# Reading a series of minibinder edits against a NUDIX hydrolase

The target is a NUDIX hydrolase: MHPPQPLMILVAGPYRSGTGDDPALIAANVRAMNDMAVRLFRAGHLPVLGEWFALPLIEHAGSRQIGDEIFNEIFHPVARRLVARCDACLRIGGPSKGADEMVELSRSMGKQVFFSFDEVPGCA

The starting binder is: SDDLTLYEALAIIGYEGYYKRLKAFAKEQGFSKEQAREVIYLMQENQDKTQDEFFEYVKEKLQ

In silico complex, binder last:
């Protein structure tokens, strides 16, 4: 038996969904995804969030507020491109059409989809 | 029924919490691992249903 290799895992959860664009609620969503990312790292995997890549790009491109033209140009397409590079997707949090789209895209590309940390294989 | 919708339940306990409930349900019904995953995907399409309506729907569809 070969030892399992580390997986590159997209953490997909709500960002704006359910928040009314309240910064404190958005920050709580990001904290939940980052907390899961730390757990995945400690299990020997490489976690990624679309937000880690998208938000610095959006800021540097000159977005002035969430949901503006620059934000919409970059935010979801970055996550979609990441799905293609990831081995798996882990769905967390509450309702979110964007997170559900990442799950469906991952599924359509033959990637592993996890709905609980308990399903993620331990490789460390 | 007065049961919460799937949307409302997911908003309270999140996907991981609700997934654990779905696993318990699937075990109770004797569903295979593959059928249990199908329940999750059906849930995504039926978030406006109450939990009771959804579980009855799943029993009929997967039996």
């Amino acid at each position: 038996m070969h030892p399992p290799q580390p997986l590159m895992i997209l953490v997909a959860g709500p960002y704006r969904s359910g928040t009314g664009d309240d910064p404190a609620l958005i920050a709580a969503n990001v904290r939940a995804m980052n907390d899961m990312a730390v757990r995945l790292f400690r299990a020997g995997h490489l976690p990624v969030l679309g937000e880690w890549f998208a938000l610095p790009l959006i800021e540097h491109a000159g977005s002035r507020q969430i949901g503006d033209e620059i934000f919409n140009e970059i935010f979801h397409p970055v996550a979609r491109r990441l799905v293609a590079r990831c081995d798996a997707c882990l769905r967390i949090g509450g309702p979110s059409k964007g997170a559900d789209e990442m799950v469906e895209l991952s599924r359509s590309m033959g990637k592993q989809v996890f709905f609980s940390f308990d399903e993620v294989p331990g490789c460390a | 029924s007065d049961d919460l919708t799937l949307y409302e339940a997911l908003a309270i306990i999140g996907y991981e919490g609700y997934y654990k409930r779905l696993k318990a349900f699937a075990k109770e019904q004797g569903f295979s691992k593959e059928q249990a995953r199908e329940v999750i995907y059906l849930m995504q399409e039926n978030q406006d249903k109450t939990q009771d309506e959804f579980f009855e729907y799943v029993k009929e569809k997967l039996q």

All structures and binding outcomes here are computed predictions, not measurements.

## Step 1: Tyr7 to Phe, Ala11 to Leu, Glu16 to Gln

With these edits, binding is expected to fall far below that of the starting design, which remains the running best. Beforehand, binder Tyr7 and Ala11 rest against target Pro95, while binder Glu16 touches target Ser116 and hydrogen-bonds to the backbone of target Phe117. The variant cannot be placed reliably. Leucine may crowd the proline, but no edit is tested alone.

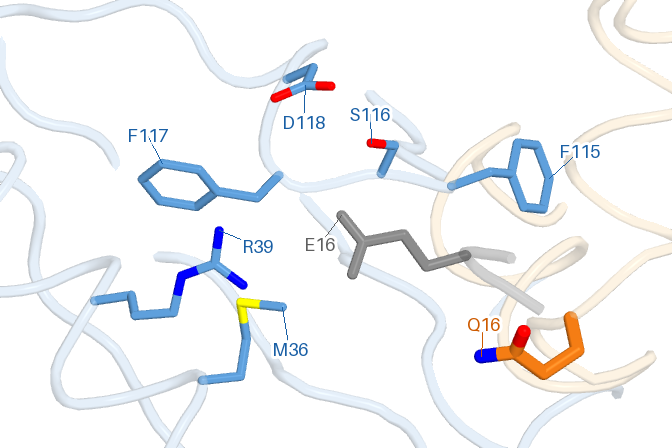
Glu16 to Gln is overlaid on the earlier pose near target Ser116 and Phe117, with the old side chain gray, the new one orange and target residues blue. Each close-up shows one of several predicted models, with close polar atoms joined by dashes; the description keeps to bonds found in a majority of the models.

## Step 2: Arg37 to Leu, Ile40 to Arg, Tyr41 to Ser

When these edits are introduced, the predicted complex is much weaker, with no dependable pose. All three original binder residues lie against target Phe115. Arg37 also forms a salt bridge with target Glu119 and a hydrogen bond to the backbone of target Val113, while Tyr41 reaches target Val103 and Arg107. The edits probably sacrifice both charge pairing and nonpolar packing.

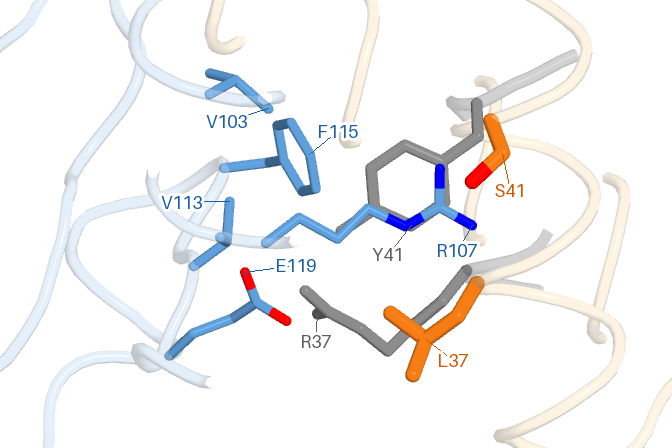
Tyr41 to Ser and Arg37 to Leu are overlaid on the earlier pose near target Val103, Arg107, Phe115 and Glu119.

## Step 3: Lys20 to Gly

With glycine here, predicted affinity drops sharply and the binder's placement becomes uncertain. Binder Lys20 has no steady contact with the target, so contacts do not explain the loss. Flexible glycine may destabilize the binder's second helix, which presents Tyr15, Glu16 and Tyr19 to the target.

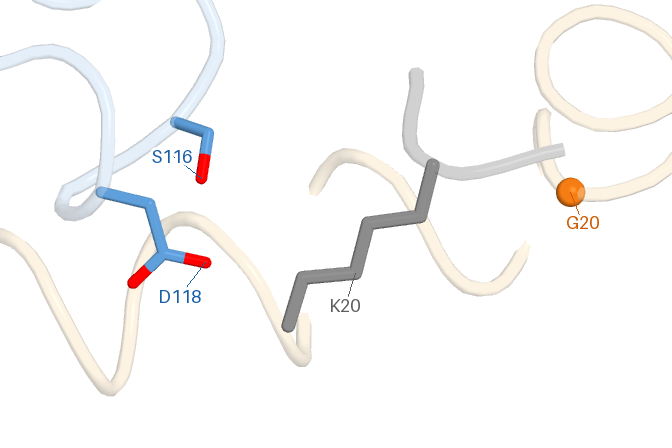
Lys20 to Gly is overlaid on the earlier pose with target Ser116 and Asp118.

## Step 4: Leu10 to Pro, Glu38 to Lys

Under this pair, computed affinity moves steeply downward, and no trustworthy pose emerges. Binder Leu10 originally sits against target Pro95, and binder Glu38 grazes target Arg107. Proline could distort the first helix, and lysine could repel the arginine; either may contribute.

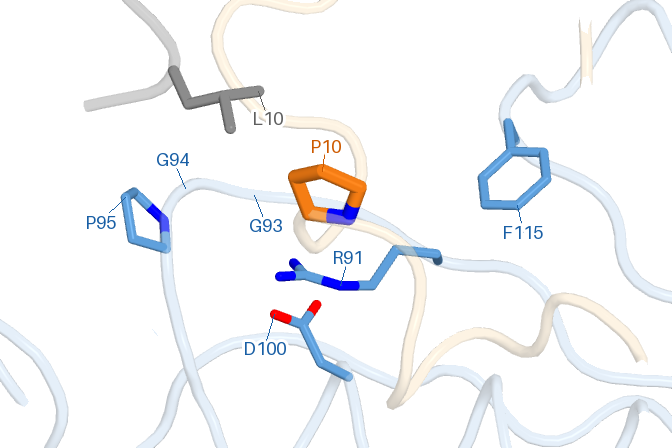
Leu10 to Pro is overlaid on the earlier pose near target Arg91, Pro95 and Asp100.

## Step 5: Ala9 to Ile, Glu45 to Lys

Once these edits are made, binding is expected to increase relative to the running best. Binder position 9 has no lasting target contact before or after. Binder Glu45 has none either, but Lys45 brushes target Glu104. A positive charge plausibly suits that acidic neighbour, although Ile9 could also help through the binder's own fold. Both edits carry forward.

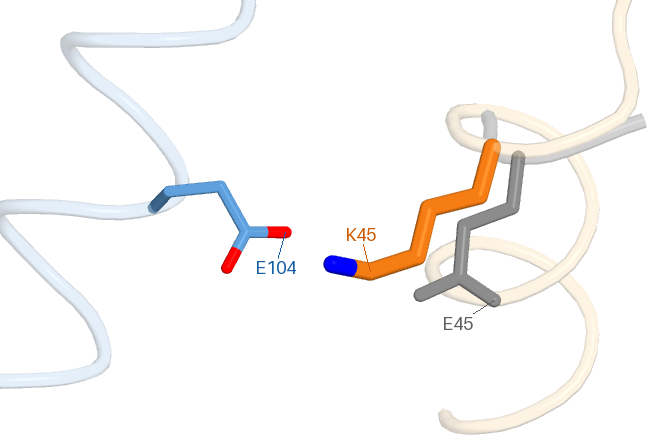
Glu45 to Lys is shown with target Glu104.

## Step 6: Gln44 to Ile

When isoleucine is introduced, the modelled complex is far weaker, so the edit is dropped. Binder Gln44 lies against target Asp100 and hydrogen-bonds to target Glu104. Isoleucine's side chain cannot make that bond, which may matter in this particular design, though there is no reliable pose to confirm it.

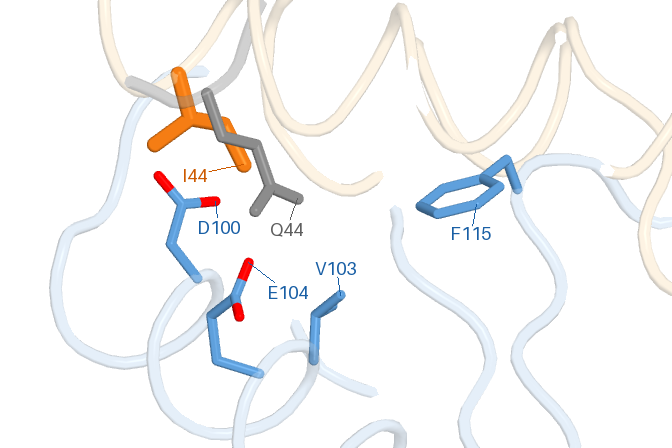
Gln44 to Ile is overlaid on the earlier pose near target Asp100, Val103 and Glu104.

## Step 7: Ile40 to Pro

With proline here, affinity is predicted to increase, and the edit joins the running best. Both residues lie against target Phe115. Elsewhere, binder Glu16 loses a hydrogen bond to target Ser116, binder Tyr19 loses contact with that serine, and binder Arg37 stops packing against target Phe115. These contacts do not explain the gain. Proline usually disrupts helices, but here it may reshape the third helix favorably.

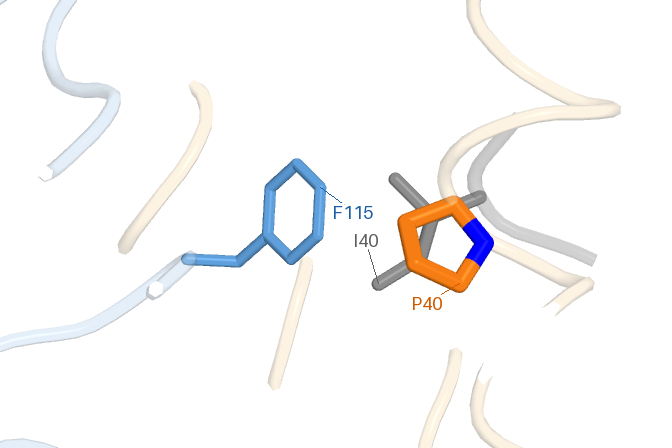
Ile40 to Pro is shown with target Phe115.

## Step 8: Tyr41 to Arg, Gln44 to Arg, Lys45 to Glu

Under these edits, predicted affinity moves far downward, leaving the pose in doubt. In the running best, binder Tyr41 and Gln44 both touch target Val103. Two arginines probably suit that nonpolar spot poorly, especially with target Arg107 nearby. Binder Glu45 also restores a negative charge near target Glu104.

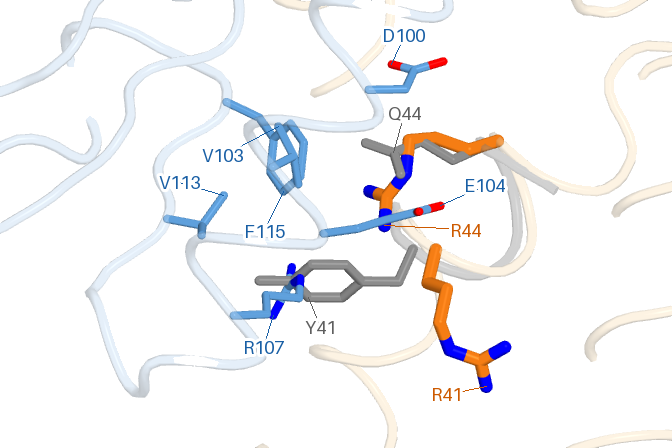
Gln44 to Arg and Tyr41 to Arg are shown with target Asp100, Val103, Arg107 and Phe115.

## Step 9: Arg21 to Ile

For this variant, binding is expected to stay level with the running best. Neither side chain at binder position 21 steadily touches the target, which may be why so large a chemical change is tolerated. Arg21 stays.

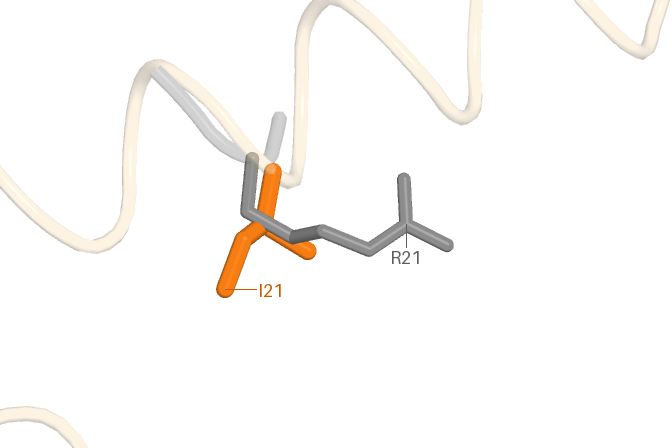
Arg21 to Ile is shown with no target residue close enough to draw.

## Step 10: Ala11 to Val, Glu16 to Gln

When this pair is introduced, the predicted complex is weaker, and neither edit is kept. Binder Val11 still meets target Pro95, and binder Gln16 retains the contact with target Ser116 and the hydrogen bond to target Phe117, so the contacts offer no explanation. Valine is less suited to a helix than alanine, and neutral glutamine may accept a backbone hydrogen bond less strongly than glutamate.

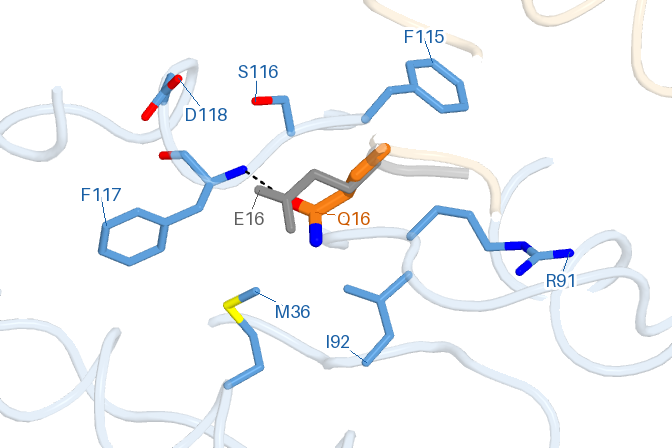
Glu16 to Gln is shown with target Phe115, Ser116 and Phe117.

## Step 11: Tyr7 to Val, Tyr19 to His, Tyr41 to Arg

With these replacements, affinity is predicted to decrease greatly, and the binder finds no convincing placement. Binder Tyr7 had covered target Pro95, while binder Tyr19 and Tyr41 had both met target Phe115, with Tyr19 also hydrogen-bonding to target Glu119. Replacing a tyrosine in each helix probably erodes packing across the site.

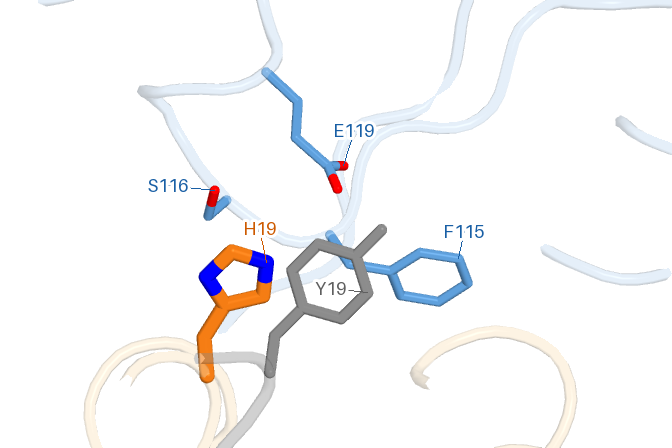
Tyr19 to His is overlaid on the earlier pose near target Phe115, Ser116 and Glu119.

## Step 12: Glu38 to Val, Tyr41 to Arg

Under these edits, computed affinity falls steeply and the pose is unresolved. In the running best, binder Glu38 forms a salt bridge with target Arg107, and binder Tyr41 lies against the same arginine. The pair removes its negative partner and puts a positive charge beside it, plausibly turning attraction into repulsion.

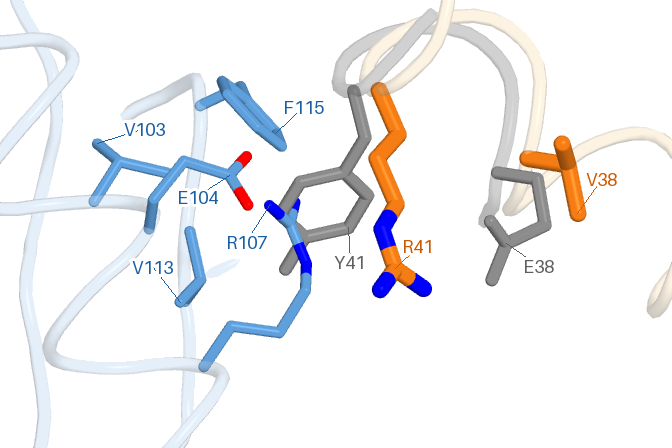
Tyr41 to Arg and Glu38 to Val are shown with target Val103, Arg107 and Phe115.

## Step 13: Glu16 to Asp, Tyr19 to Phe

Once both edits are made, binding is expected to match the running best, which stays unchanged. The shorter binder Asp16 loses the hydrogen bond to target Phe117 and only skims target Phe115 and Ser116. Binder Phe19 loses the hydrogen bond to target Glu119 but lies against target Phe115, Ser116 and Glu119. Neither bond appears essential, though the ring's packing may be compensating.

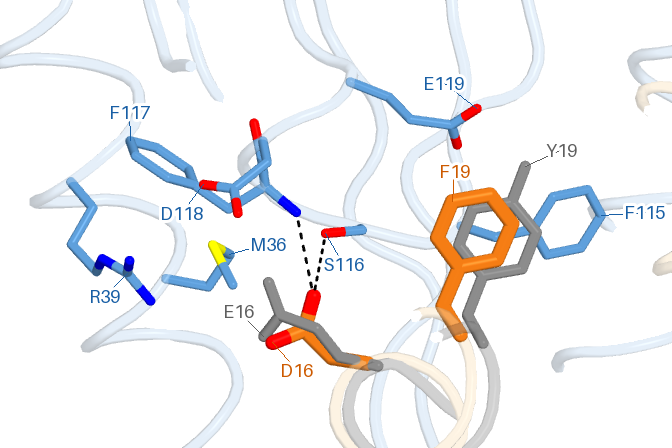
Glu16 to Asp and Tyr19 to Phe are shown with target Phe115, Ser116, Phe117 and Glu119.

## Step 14: Tyr19 to Arg, Pro40 to Val

When these edits are introduced, the modelled complex is much weaker and has no reliable geometry. Binder Tyr19 and Pro40 both normally touch target Phe115. Since phenylalanine is tolerated in step 13, losing the aromatic ring at position 19 is a reasonable suspect, but valine's share is unknown.

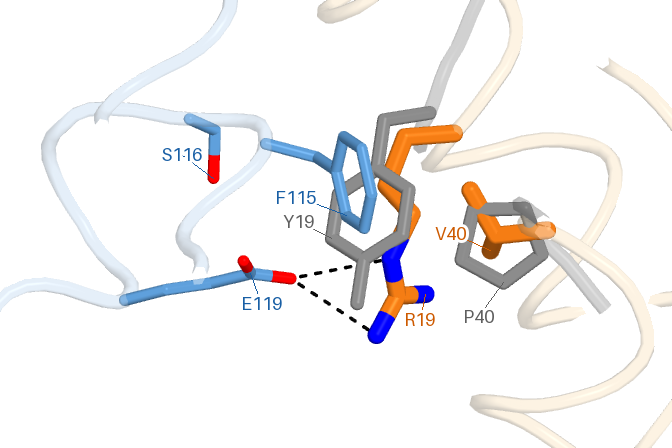
Tyr19 to Arg and Pro40 to Val are shown with target Phe115, Ser116 and Glu119.

## Step 15: Tyr15 to His, Tyr41 to Phe, Gln44 to Ile

With this combination, affinity is predicted to increase, and all three edits carry forward. Binder His15 gives up packing against target Ile92 and Phe115 but adds a hydrogen bond to target Arg91, keeping the backbone hydrogen bond with target Gly93. Binder Phe41 retains tyrosine's contacts and adds target Val113. Binder Ile44 stays against target Asp100 and Val103 and also reaches target Phe115.

Together, Phe41 and Ile44 may cover this nonpolar patch better, though no single edit can take the credit. The same Ile44 fares badly in step 6, so its effect seems to depend on its neighbours, which now include Pro40 and Phe41.

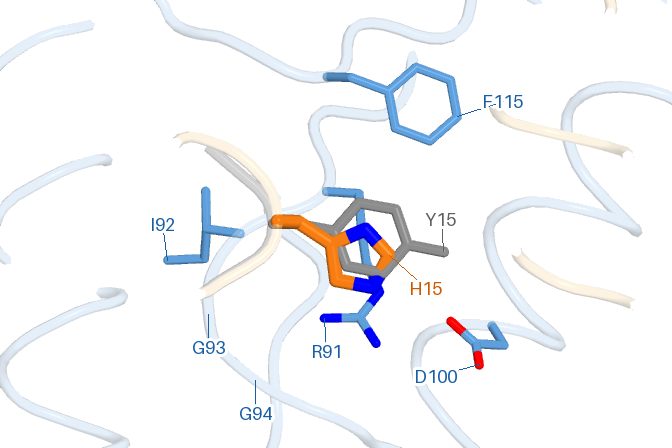
Tyr15 to His is shown with target Arg91, Ile92, Gly93 and Phe115.

## Step 16: Leu10 to Arg, Tyr19 to Asn, Phe41 to Tyr

Under these edits, predicted affinity moves far downward. Binder Arg10 still touches target Pro95 and gains a salt bridge with target Asp100, but approaches the like charge of target Arg91. Binder Asn19 keeps contact with target Phe115 and a hydrogen bond to target Glu119, yet stops packing against target Ser116 and Glu119. Binder position 41 keeps its partners.

Elsewhere, binder Lys23 gains a salt bridge with target Glu119, while binder His15 loses its bond to target Arg91 and binder Ile44 leaves target Phe115. The new salt bridges apparently cannot offset the repulsion and lost contacts.

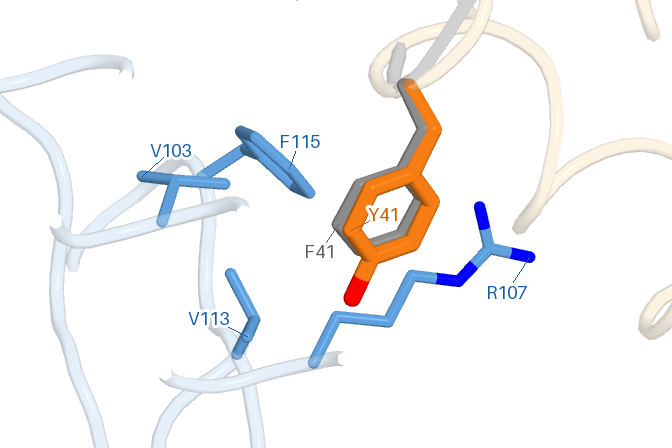
Phe41 to Tyr is shown with target Val103, Arg107, Val113 and Phe115.

## Step 17: Pro40 to Glu

For this variant, binding is expected to decrease relative to the running best, so Pro40 stays. Binder Glu40 still meets target Phe115 but brings a negative charge close to target Glu119. That repulsion may outweigh the hydrogen bond binder Arg37 gains to the backbone of target Val113.

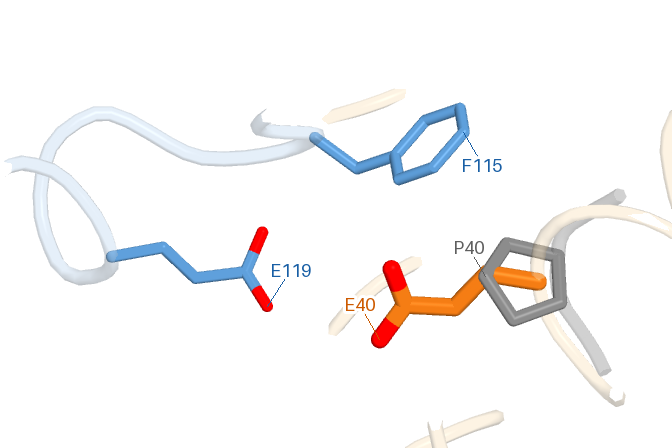
Pro40 to Glu is shown with target Phe115 and Glu119.

## Step 18: Ala11 to Leu, Glu38 to Asp, Gln47 to Lys

When these edits are introduced, the predicted complex is far weaker and its arrangement uncertain. Each edit alters an existing contact: binder Ala11 against target Pro95, binder Glu38's salt bridge with target Arg107, and binder loop residue Gln47's hydrogen bond to target Asp100. Leucine may be too bulky, aspartate too short, or lysine poorly aligned.

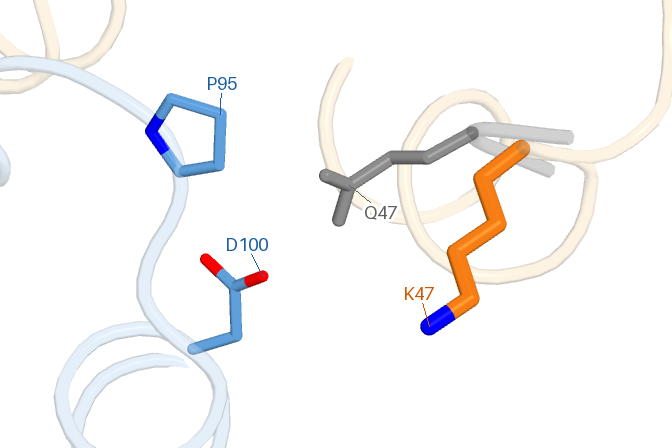
Gln47 to Lys is overlaid on the earlier pose near target Pro95 and Asp100.

## The overall best and the target's preferences

The design from step 15 ranks highest and is predicted to bind far better than the start. It carries Ile9, His15, Pro40, Phe41, Ile44 and Lys45.

Its sequence is: SDDLTLYEILAIIGHEGYYKRLKAFAKEQGFSKEQAREVPFLMIKNQDKTQDEFFEYVKEKLQ

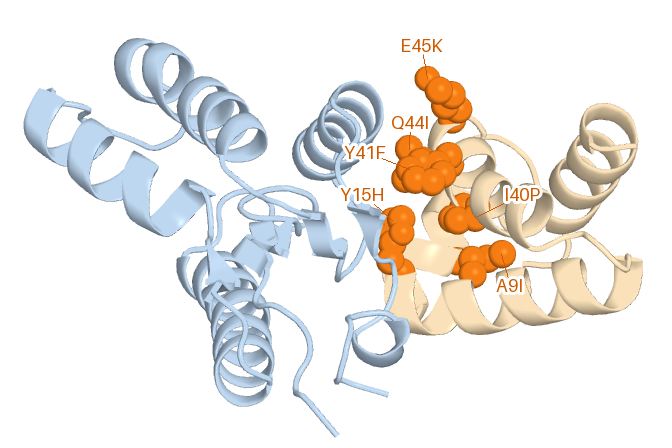
The whole complex shows the target in pale blue and the binder in pale orange, with side chains that differ from the start as orange spheres.

The predictions favor nonpolar coverage of target Phe115 and nearby Val103 and Val113, supplied by aromatic rings at binder positions 19 and 41, proline at 40 and, in that company, isoleucine at 44. Against target Pro95, they favor keeping binder Tyr7, Leu10 and the small Ala11, although these positions are only edited alongside others.

Around this packing, the favored design supplies matched polar partners: binder His15 for target Arg91 and Gly93, binder Glu38 for target Arg107, binder Gln47 for target Asp100, and an acidic residue at binder position 16 near target Ser116.

The predictions argue against glycine at binder position 20 and glutamate at 40. With less certainty, because the edits come in groups, they also disfavor larger side chains at 11, proline at 10, and arginine at the packing positions 10, 19, 40, 41 and 44.